The target is a PilZ domain-containing protein from Nitrospirota: MERRQHRRVPVQLQGFLLGNSHETEAVTLDLSVGGARFDCDLEVYPGKVIRVRLVIPGAEEPVSIDEGRVQWVEGDTFGVSFQNVMPDELDELEQLINEFEEAEDGGHA

The starting binder is a nanobody, numbered sequentially rather than by an antibody scheme: QLQLVESGGGLVQAGGSMRLSCAASRNIGDFIVGWHRQAPGKQRELVAKIHEGATAYADSVKGRFTISRDNTKNTVYLQMNSLKVEDTAVYYCAARESGEESEYWGQGTQVTVSS

Computed backbone of the complex, before any changes:
Amino acid sequence: MERRQHRRVPVQLQGFLLGNSHETEAVTLDLSVGGARFDCDLEVYPGKVIRVRLVIPGAEEPVSIDEGRVQWVEGDTFGVSFQNVMPDELDELEQLINEFEEAEDGGHA
Amino acid sequence: QLQLVESGGGLVQAGGSMRLSCAASRNIGDFIVGWHRQAPGKQRELVAKIHEGATAYADSVKGRFTISRDNTKNTVYLQMNSLKVEDTAVYYCAARESGEESEYWGQGTQVTVSS
């Protein structure tokens, strides 16, 4: 699923998985522009389409992805692919990934 | 269980404007609603979407197209300005309730931009 360049950042961000009736908390294990892996105490199932909100330390607003499709579930871990991502949403994800890549090199920016 | 009906398409000269409507059979305020288009010989592409007032656009239409919603009429609009021949396509409205697998589509409305 991931591209061979592996633009995946191993970051633990608080995330919220939103349905029409309930918000479920999860934590990312990694993040890319195409998806994320989550660690979650609550069960989800493959095929579920959810809204993903990622809480960014120090930011006023979360990064929101309207359509994340659960691709697989393995124990307490599941993978989500981001669907119908528009350029502005992609820019927010890229900025986030770039910040963590910079922090990995010696400081949070 | 949800019906979407597009309207407002037709023939327009390049540089002109047109407004498409997507009327829903019931309240879709919580839905993610998008306008897609398919030009002859091309793959269908998402050009604009709206969810709870947040909007996003494809680069090819940014600054020219505006998506909006009137919850009192269960209707989503696409205002298209500065139209180009390349905007010629069948435009489809699609909606998905957050947290649901099902996606609903209208039958499309033709937009033809002449030079």

Every structure and binding outcome here comes from a prediction of the interface, not from a measurement.

What happens when the binder's aspartate 30, in CDR1, is mutated to isoleucine? Predicted binding is reduced. Asp30 has no consistent contact with the target, and the mutant cannot be placed with confidence, so the contacts do not explain the loss. The starting design remains the parent sequence, which is replaced only when a mutant outperforms it.

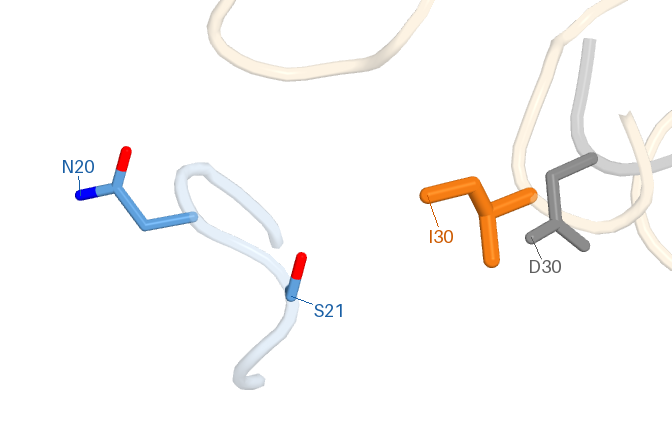
Aspartate 30 (gray) to isoleucine (orange), with the target's Asn20 and Ser21 in blue. Each close-up shows one of several predicted models, with close polar atoms joined by dashes; some don't hold up in repeat predictions, and the text doesn't count them.

What about lysine 49 to histidine in CDR2, together with glutamate 97 to leucine in CDR3? The pair is predicted to be strongly deleterious. Lys49 forms salt bridges with the target's Asp66 and Glu89, hydrogen-bonds to its Asn84 backbone and rests against its Met86, while the binder's Glu97 has no steady partner. The mutant's pose is uncertain, but a shorter, mostly neutral histidine probably cannot do lysine's job.

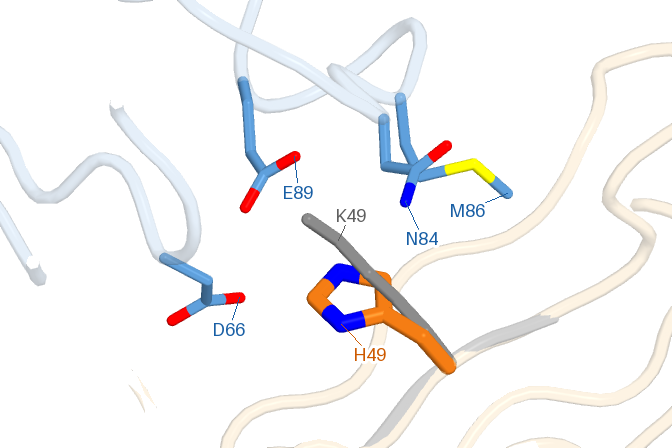
Lysine 49 to histidine, overlaid on the parent pose, with target Asp66, Asn84, Met86 and Glu89.

How does phenylalanine 31 to methionine fare in CDR1? Predicted affinity is much lower. Phe31 makes no lasting target contact and the mutant has no reliable pose, so the contacts offer no explanation. The ring may help support the loop's shape.

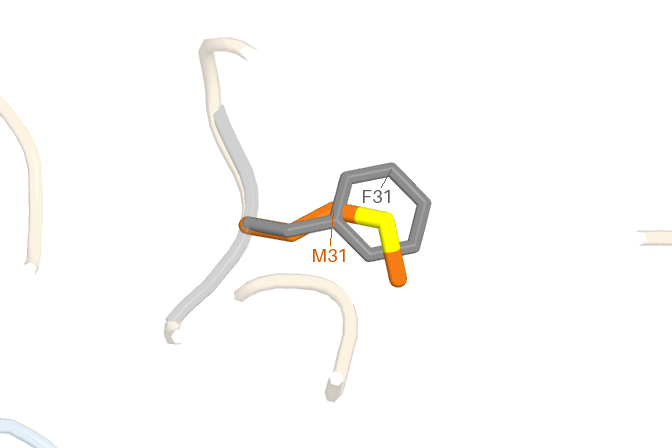
Phenylalanine 31 to methionine, overlaid on the parent pose, with no target residue near enough to draw.

Does glutamate 100 to isoleucine, in CDR3, make a difference? The modelled interface deteriorates. Glu100 only grazes the target's Asn20 and Val49, and where isoleucine would sit is unclear. A largely exposed position may simply suit a polar side chain better.

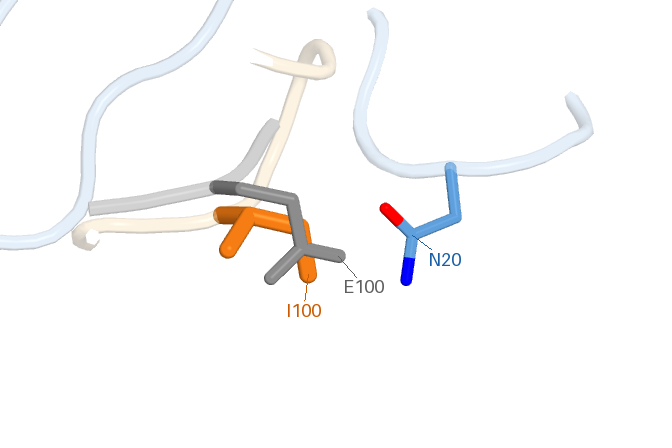
Glutamate 100 to isoleucine, with target Asn20.

What comes of glutamate 52 to glutamine in CDR2, combined with glutamate 97 to arginine? The combination is computed to be unfavorable. Glu52 forms a salt bridge with the target's Arg51, which neutral glutamine cannot do. That could account for the result, but so could the charge reversal at binder position 97, and there is no dependable pose to help decide.

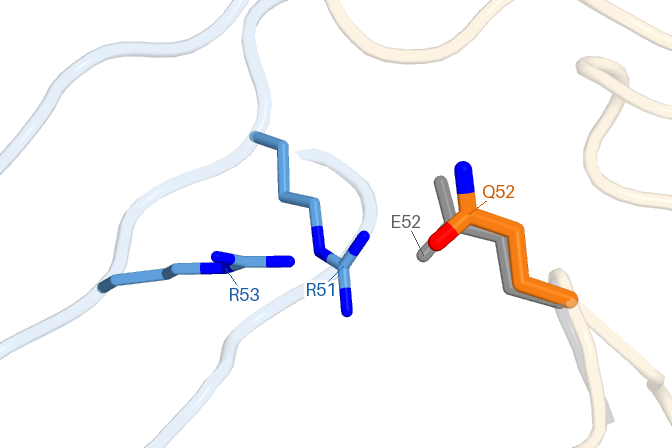
Glutamate 52 to glutamine, overlaid on the parent pose, with target Arg51 and Arg53.

And isoleucine 32 to phenylalanine in CDR1, with tyrosine 57 to methionine in CDR2? Predicted affinity is lower. Ile32 lies against the target's Asp66 and Glu67, whereas Tyr57 just brushes the target's Met86 and Pro87. The new contacts are unresolved, though an aromatic ring might be too bulky for isoleucine's spot.

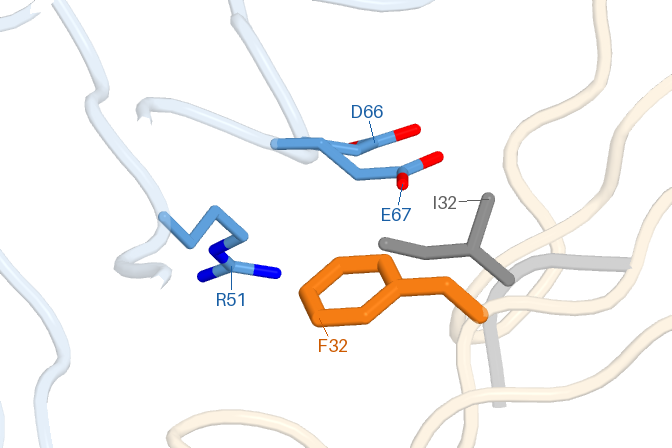
Isoleucine 32 to phenylalanine, with target Arg51, Asp66 and Glu67.

How does CDR1 respond to aspartate 30 to threonine plus isoleucine 32 to histidine? Predicted binding is sharply reduced, and no convincing pose emerges. Histidine may fit poorly where Ile32 meets the target's Asp66 and Glu67. However, replacing Asp30 alone also has a cost despite its lack of steady contacts, so either mutation could contribute.

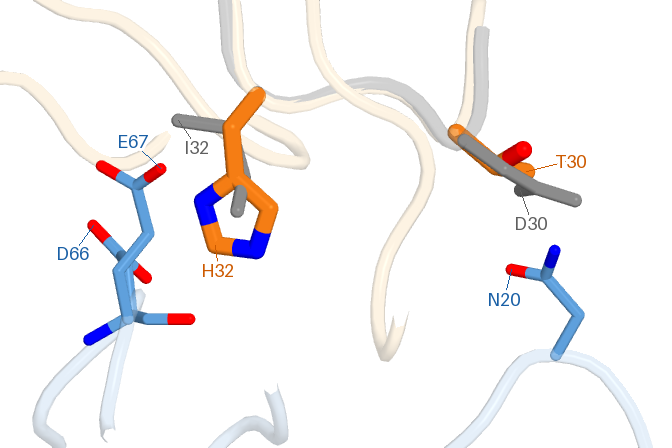
Isoleucine 32 to histidine and aspartate 30 to threonine, overlaid on the parent pose, with target Asn20, Asp66 and Glu67.

What does isoleucine 32 to leucine do alongside serine 98 to arginine in CDR3? The modelled interface deteriorates badly. Ser98 sits at the edge of contact with the target's Leu18 and Arg51, so an arginine there could bring both crowding and charge repulsion. Leucine might also disturb the fit against the target's Asp66 and Glu67. Without a trustworthy pose, both ideas remain inferences.

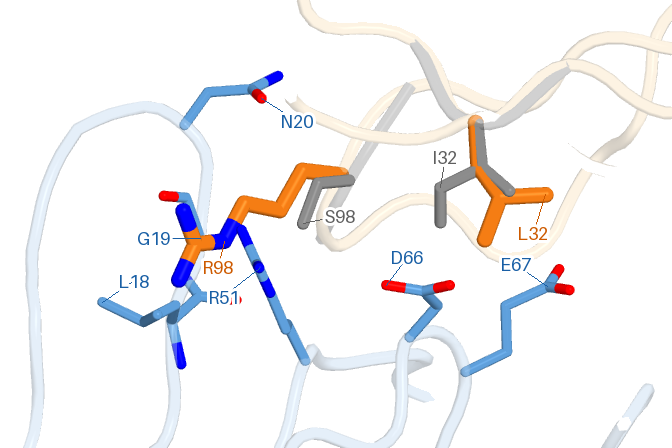
Serine 98 to arginine and isoleucine 32 to leucine, overlaid on the parent pose, with target residues including Leu18, Arg51, Asp66 and Glu67.

What about lysine 49 to asparagine on its own? This mutation is computed to be highly unfavorable. The mutant cannot be positioned reliably, but asparagine is short and uncharged, and cannot replace the salt bridges to the target's Asp66 and Glu89. With nothing else changed, this is direct evidence that Lys49 matters in the model.

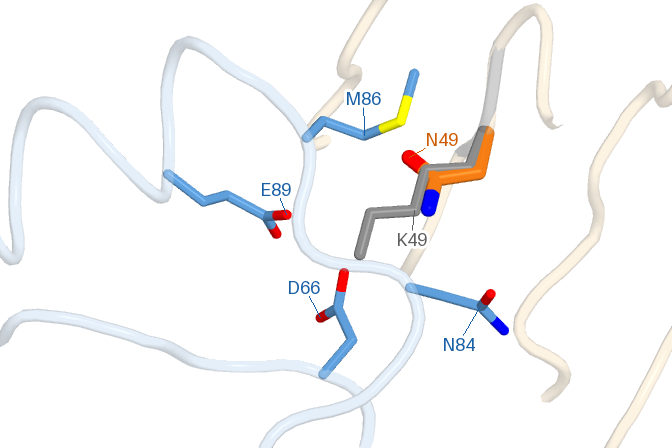
Lysine 49 to asparagine, overlaid on the parent pose, with target Asp66, Asn84, Met86 and Glu89.

How does glycine 99 to aspartate play out in CDR3? It is predicted to be deleterious. Gly99 skims the target's Leu18, Gly19, Lys48 and Val49. Aspartate's placement is uncertain, but the loop may need glycine's small size or backbone freedom to approach this surface.

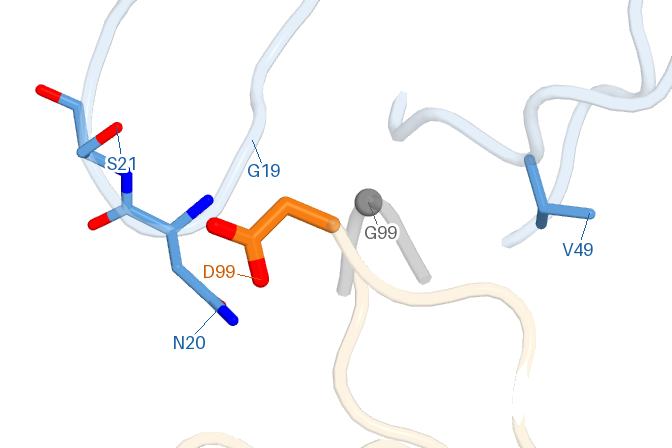
Glycine 99 to aspartate, overlaid on the parent pose, with target Gly19, Asn20, Ser21 and Val49.

What is the effect of arginine 96 to histidine, also in CDR3? Predicted binding is reduced. Arg96 leans on the target's Val49 and forms a salt bridge with its Glu67. The mutant yields no clear pose, and histidine probably lacks the reach and charge to fill both roles.

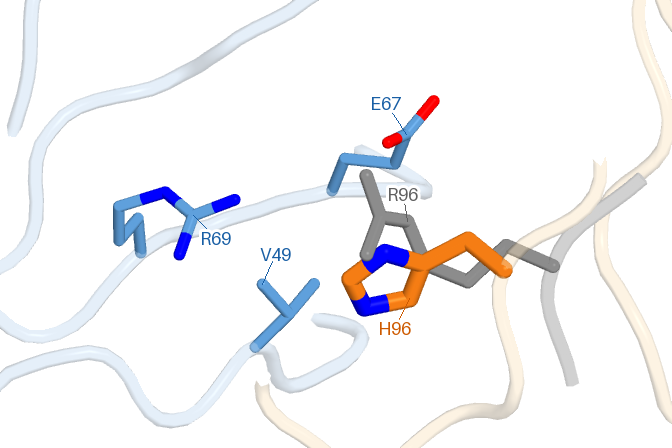
Arginine 96 to histidine, with target Val49, Glu67 and Arg69.

What happens with histidine 51 to leucine in CDR2, paired with glutamate 97 to glycine? Predicted binding is greatly improved, and this mutant becomes the parent sequence. The binder's His51 rests on the target's Arg51 and hydrogen-bonds to its Asp66. Leucine gives up that bond and packs against both residues, a reminder that charged side chains also offer nonpolar surface. Gly97 lightly touches the target's Arg51, whereas Glu97 has no regular contact.

Other positions gain too: the binder's Asp30 makes a backbone hydrogen bond to target Arg51, its Ser98 settles against target Leu18, and its Glu101 meets target Tyr45. Leucine may fit better, and glycine may let CDR3 draw closer, but neither mutation is tested alone.

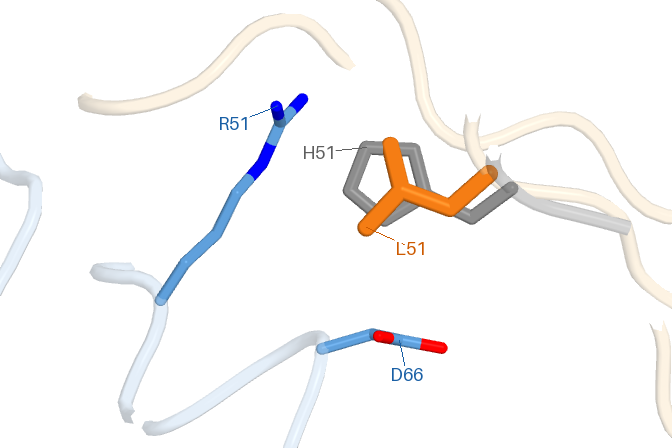
Histidine 51 to leucine, with target Arg51 and Asp66.

How does CDR3 take glycine 99 to isoleucine with glutamate 101 to glycine? Predicted affinity is far lower. In the new parent sequence, Gly99 forms a backbone-to-backbone hydrogen bond with the target's Val49. Glu101 lies against the target's Tyr45 and Gly47 and has a backbone hydrogen bond to its Arg69. The mutant has no well-defined pose, but a branched side chain could obstruct the backbone pairing, while glycine would shed glutamate's packing.

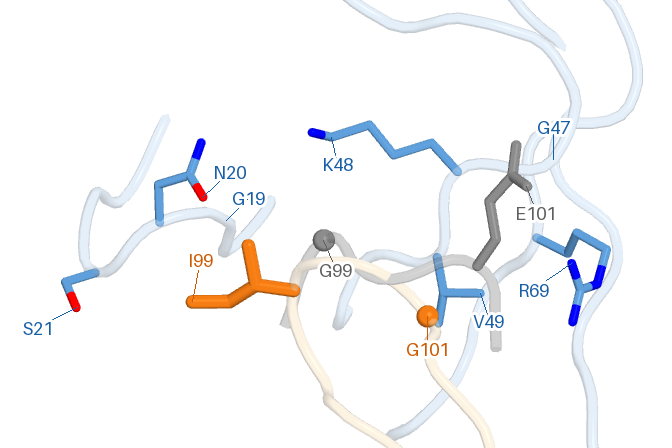
Glycine 99 to isoleucine and glutamate 101 to glycine, with target residues including Gly19, Gly47, Val49 and Arg69.

And alanine 58 to tryptophan in CDR2, with glycine 99 to methionine? This pair is computed to be very unfavorable. Ala58 scarcely reaches the target's Met86 and Pro87, and Gly99 pairs with the backbone of target Val49. Both replacements are much larger and could crowd the interface, although their contacts cannot be established.

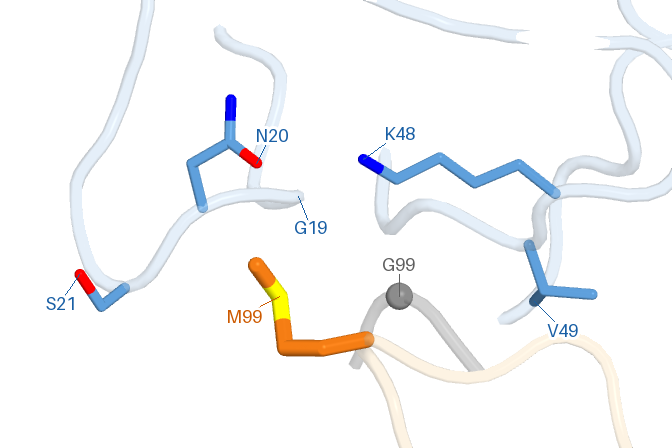
Glycine 99 to methionine, with target Gly19, Asn20, Ser21, Lys48 and Val49.

What does glycine 99 to serine do by itself? The modelled interface deteriorates. The backbone hydrogen bond to the target's Val49 disappears, leaving serine in only faint contact with the target's Gly19 and Asn20. As with the other substitutions here, the likely lesson is that the loop needs a shape or closeness that glycine best allows.

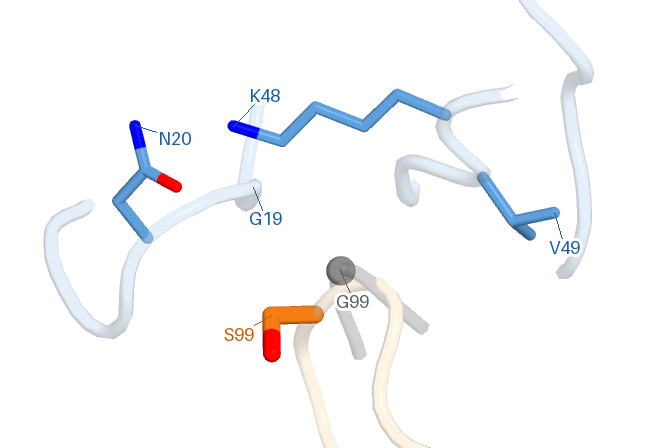
Glycine 99 to serine, with target Gly19, Asn20, Lys48 and Val49.

What about the neighboring mutation, serine 98 to proline? It is predicted to be beneficial, and joins the parent sequence. Ser98 hydrogen-bonds to the backbone of the target's Leu18 and sits against its Leu18 and Arg51. Proline loses the bond but keeps the packing, while the binder's Glu101 loses contact with target Tyr45. These contact changes do not explain the gain. Proline's ring may fit more snugly or stiffen CDR3 in a useful shape.

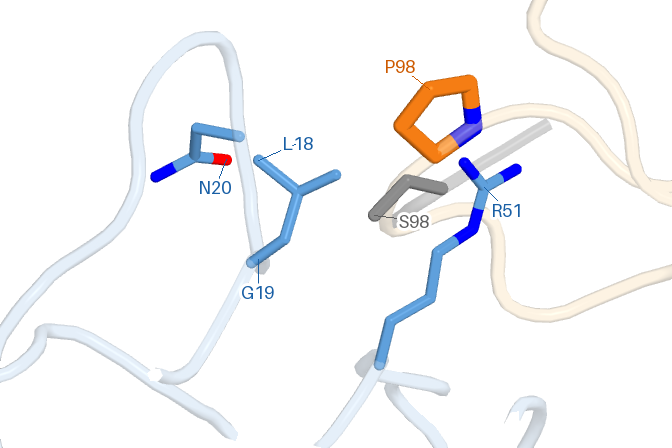
Serine 98 to proline, with target Leu18, Gly19, Asn20 and Arg51.

What follows from tyrosine 57 to phenylalanine together with arginine 96 to glycine? Predicted binding is greatly reduced, so neither mutation is kept. Tyr57 has only marginal contact with the target's Met86 and Pro87. Arg96 still meets the target's Val49 and pairs with its Glu67, despite lying near its similarly charged Arg69. The mutant's placement is uncertain, but losing arginine is the likelier cause, since replacing it alone with histidine also hurts.

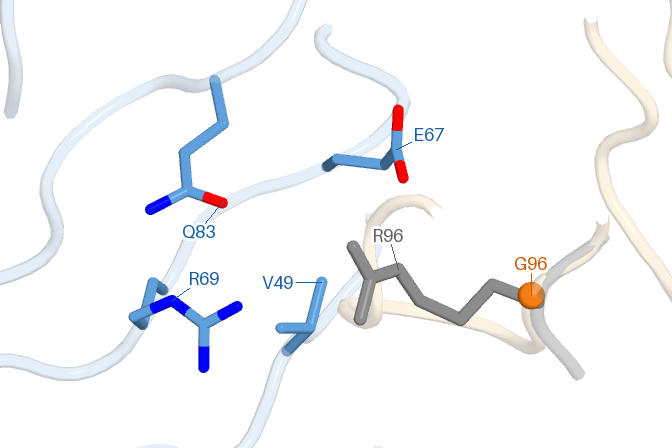
Arginine 96 to glycine, overlaid on the parent pose, with target Val49, Glu67, Arg69 and Gln83.

The best design overall carries histidine 51 to leucine, glutamate 97 to glycine and serine 98 to proline: QLQLVESGGGLVQAGGSMRLSCAASRNIGDFIVGWHRQAPGKQRELVAKILEGATAYADSVKGRFTISRDNTKNTVYLQMNSLKVEDTAVYYCAARGPGEESEYWGQGTQVTVSS

Its predicted binding is much improved over the start, and its interface is modelled with moderate confidence.

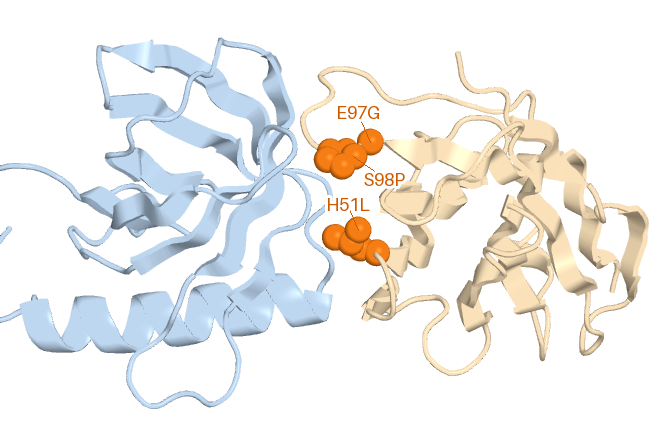
The final complex, with the target in pale blue, the binder in pale orange and the mutated side chains as orange spheres.

For this target, the predictions favor long, positive side chains facing its acidic residues: binder Lys49 toward target Asp66 and Glu89, and binder Arg96 toward target Glu67. They also favor nonpolar packing around the target's Arg51, supplied by the binder's Pro98 and Leu51, though leucine's benefit cannot be separated from that of Gly97. Binder position 99 does best as glycine, pairing with the backbone of target Val49. The binder's Ile32 looks worth keeping, although it is only changed in double mutants. Its Leu46, Ala56, Asp59 and Lys62 contact the target stretch from Asn84 to Asp88, but remain untested.

The changes to avoid, on these predictions, are shortening or neutralizing the binder's Lys49 or Arg96 and adding a side chain at its position 99. Residues with little target contact also call for care, since single mutations at the binder's Asp30, Phe31 and Glu100 each lower predicted affinity.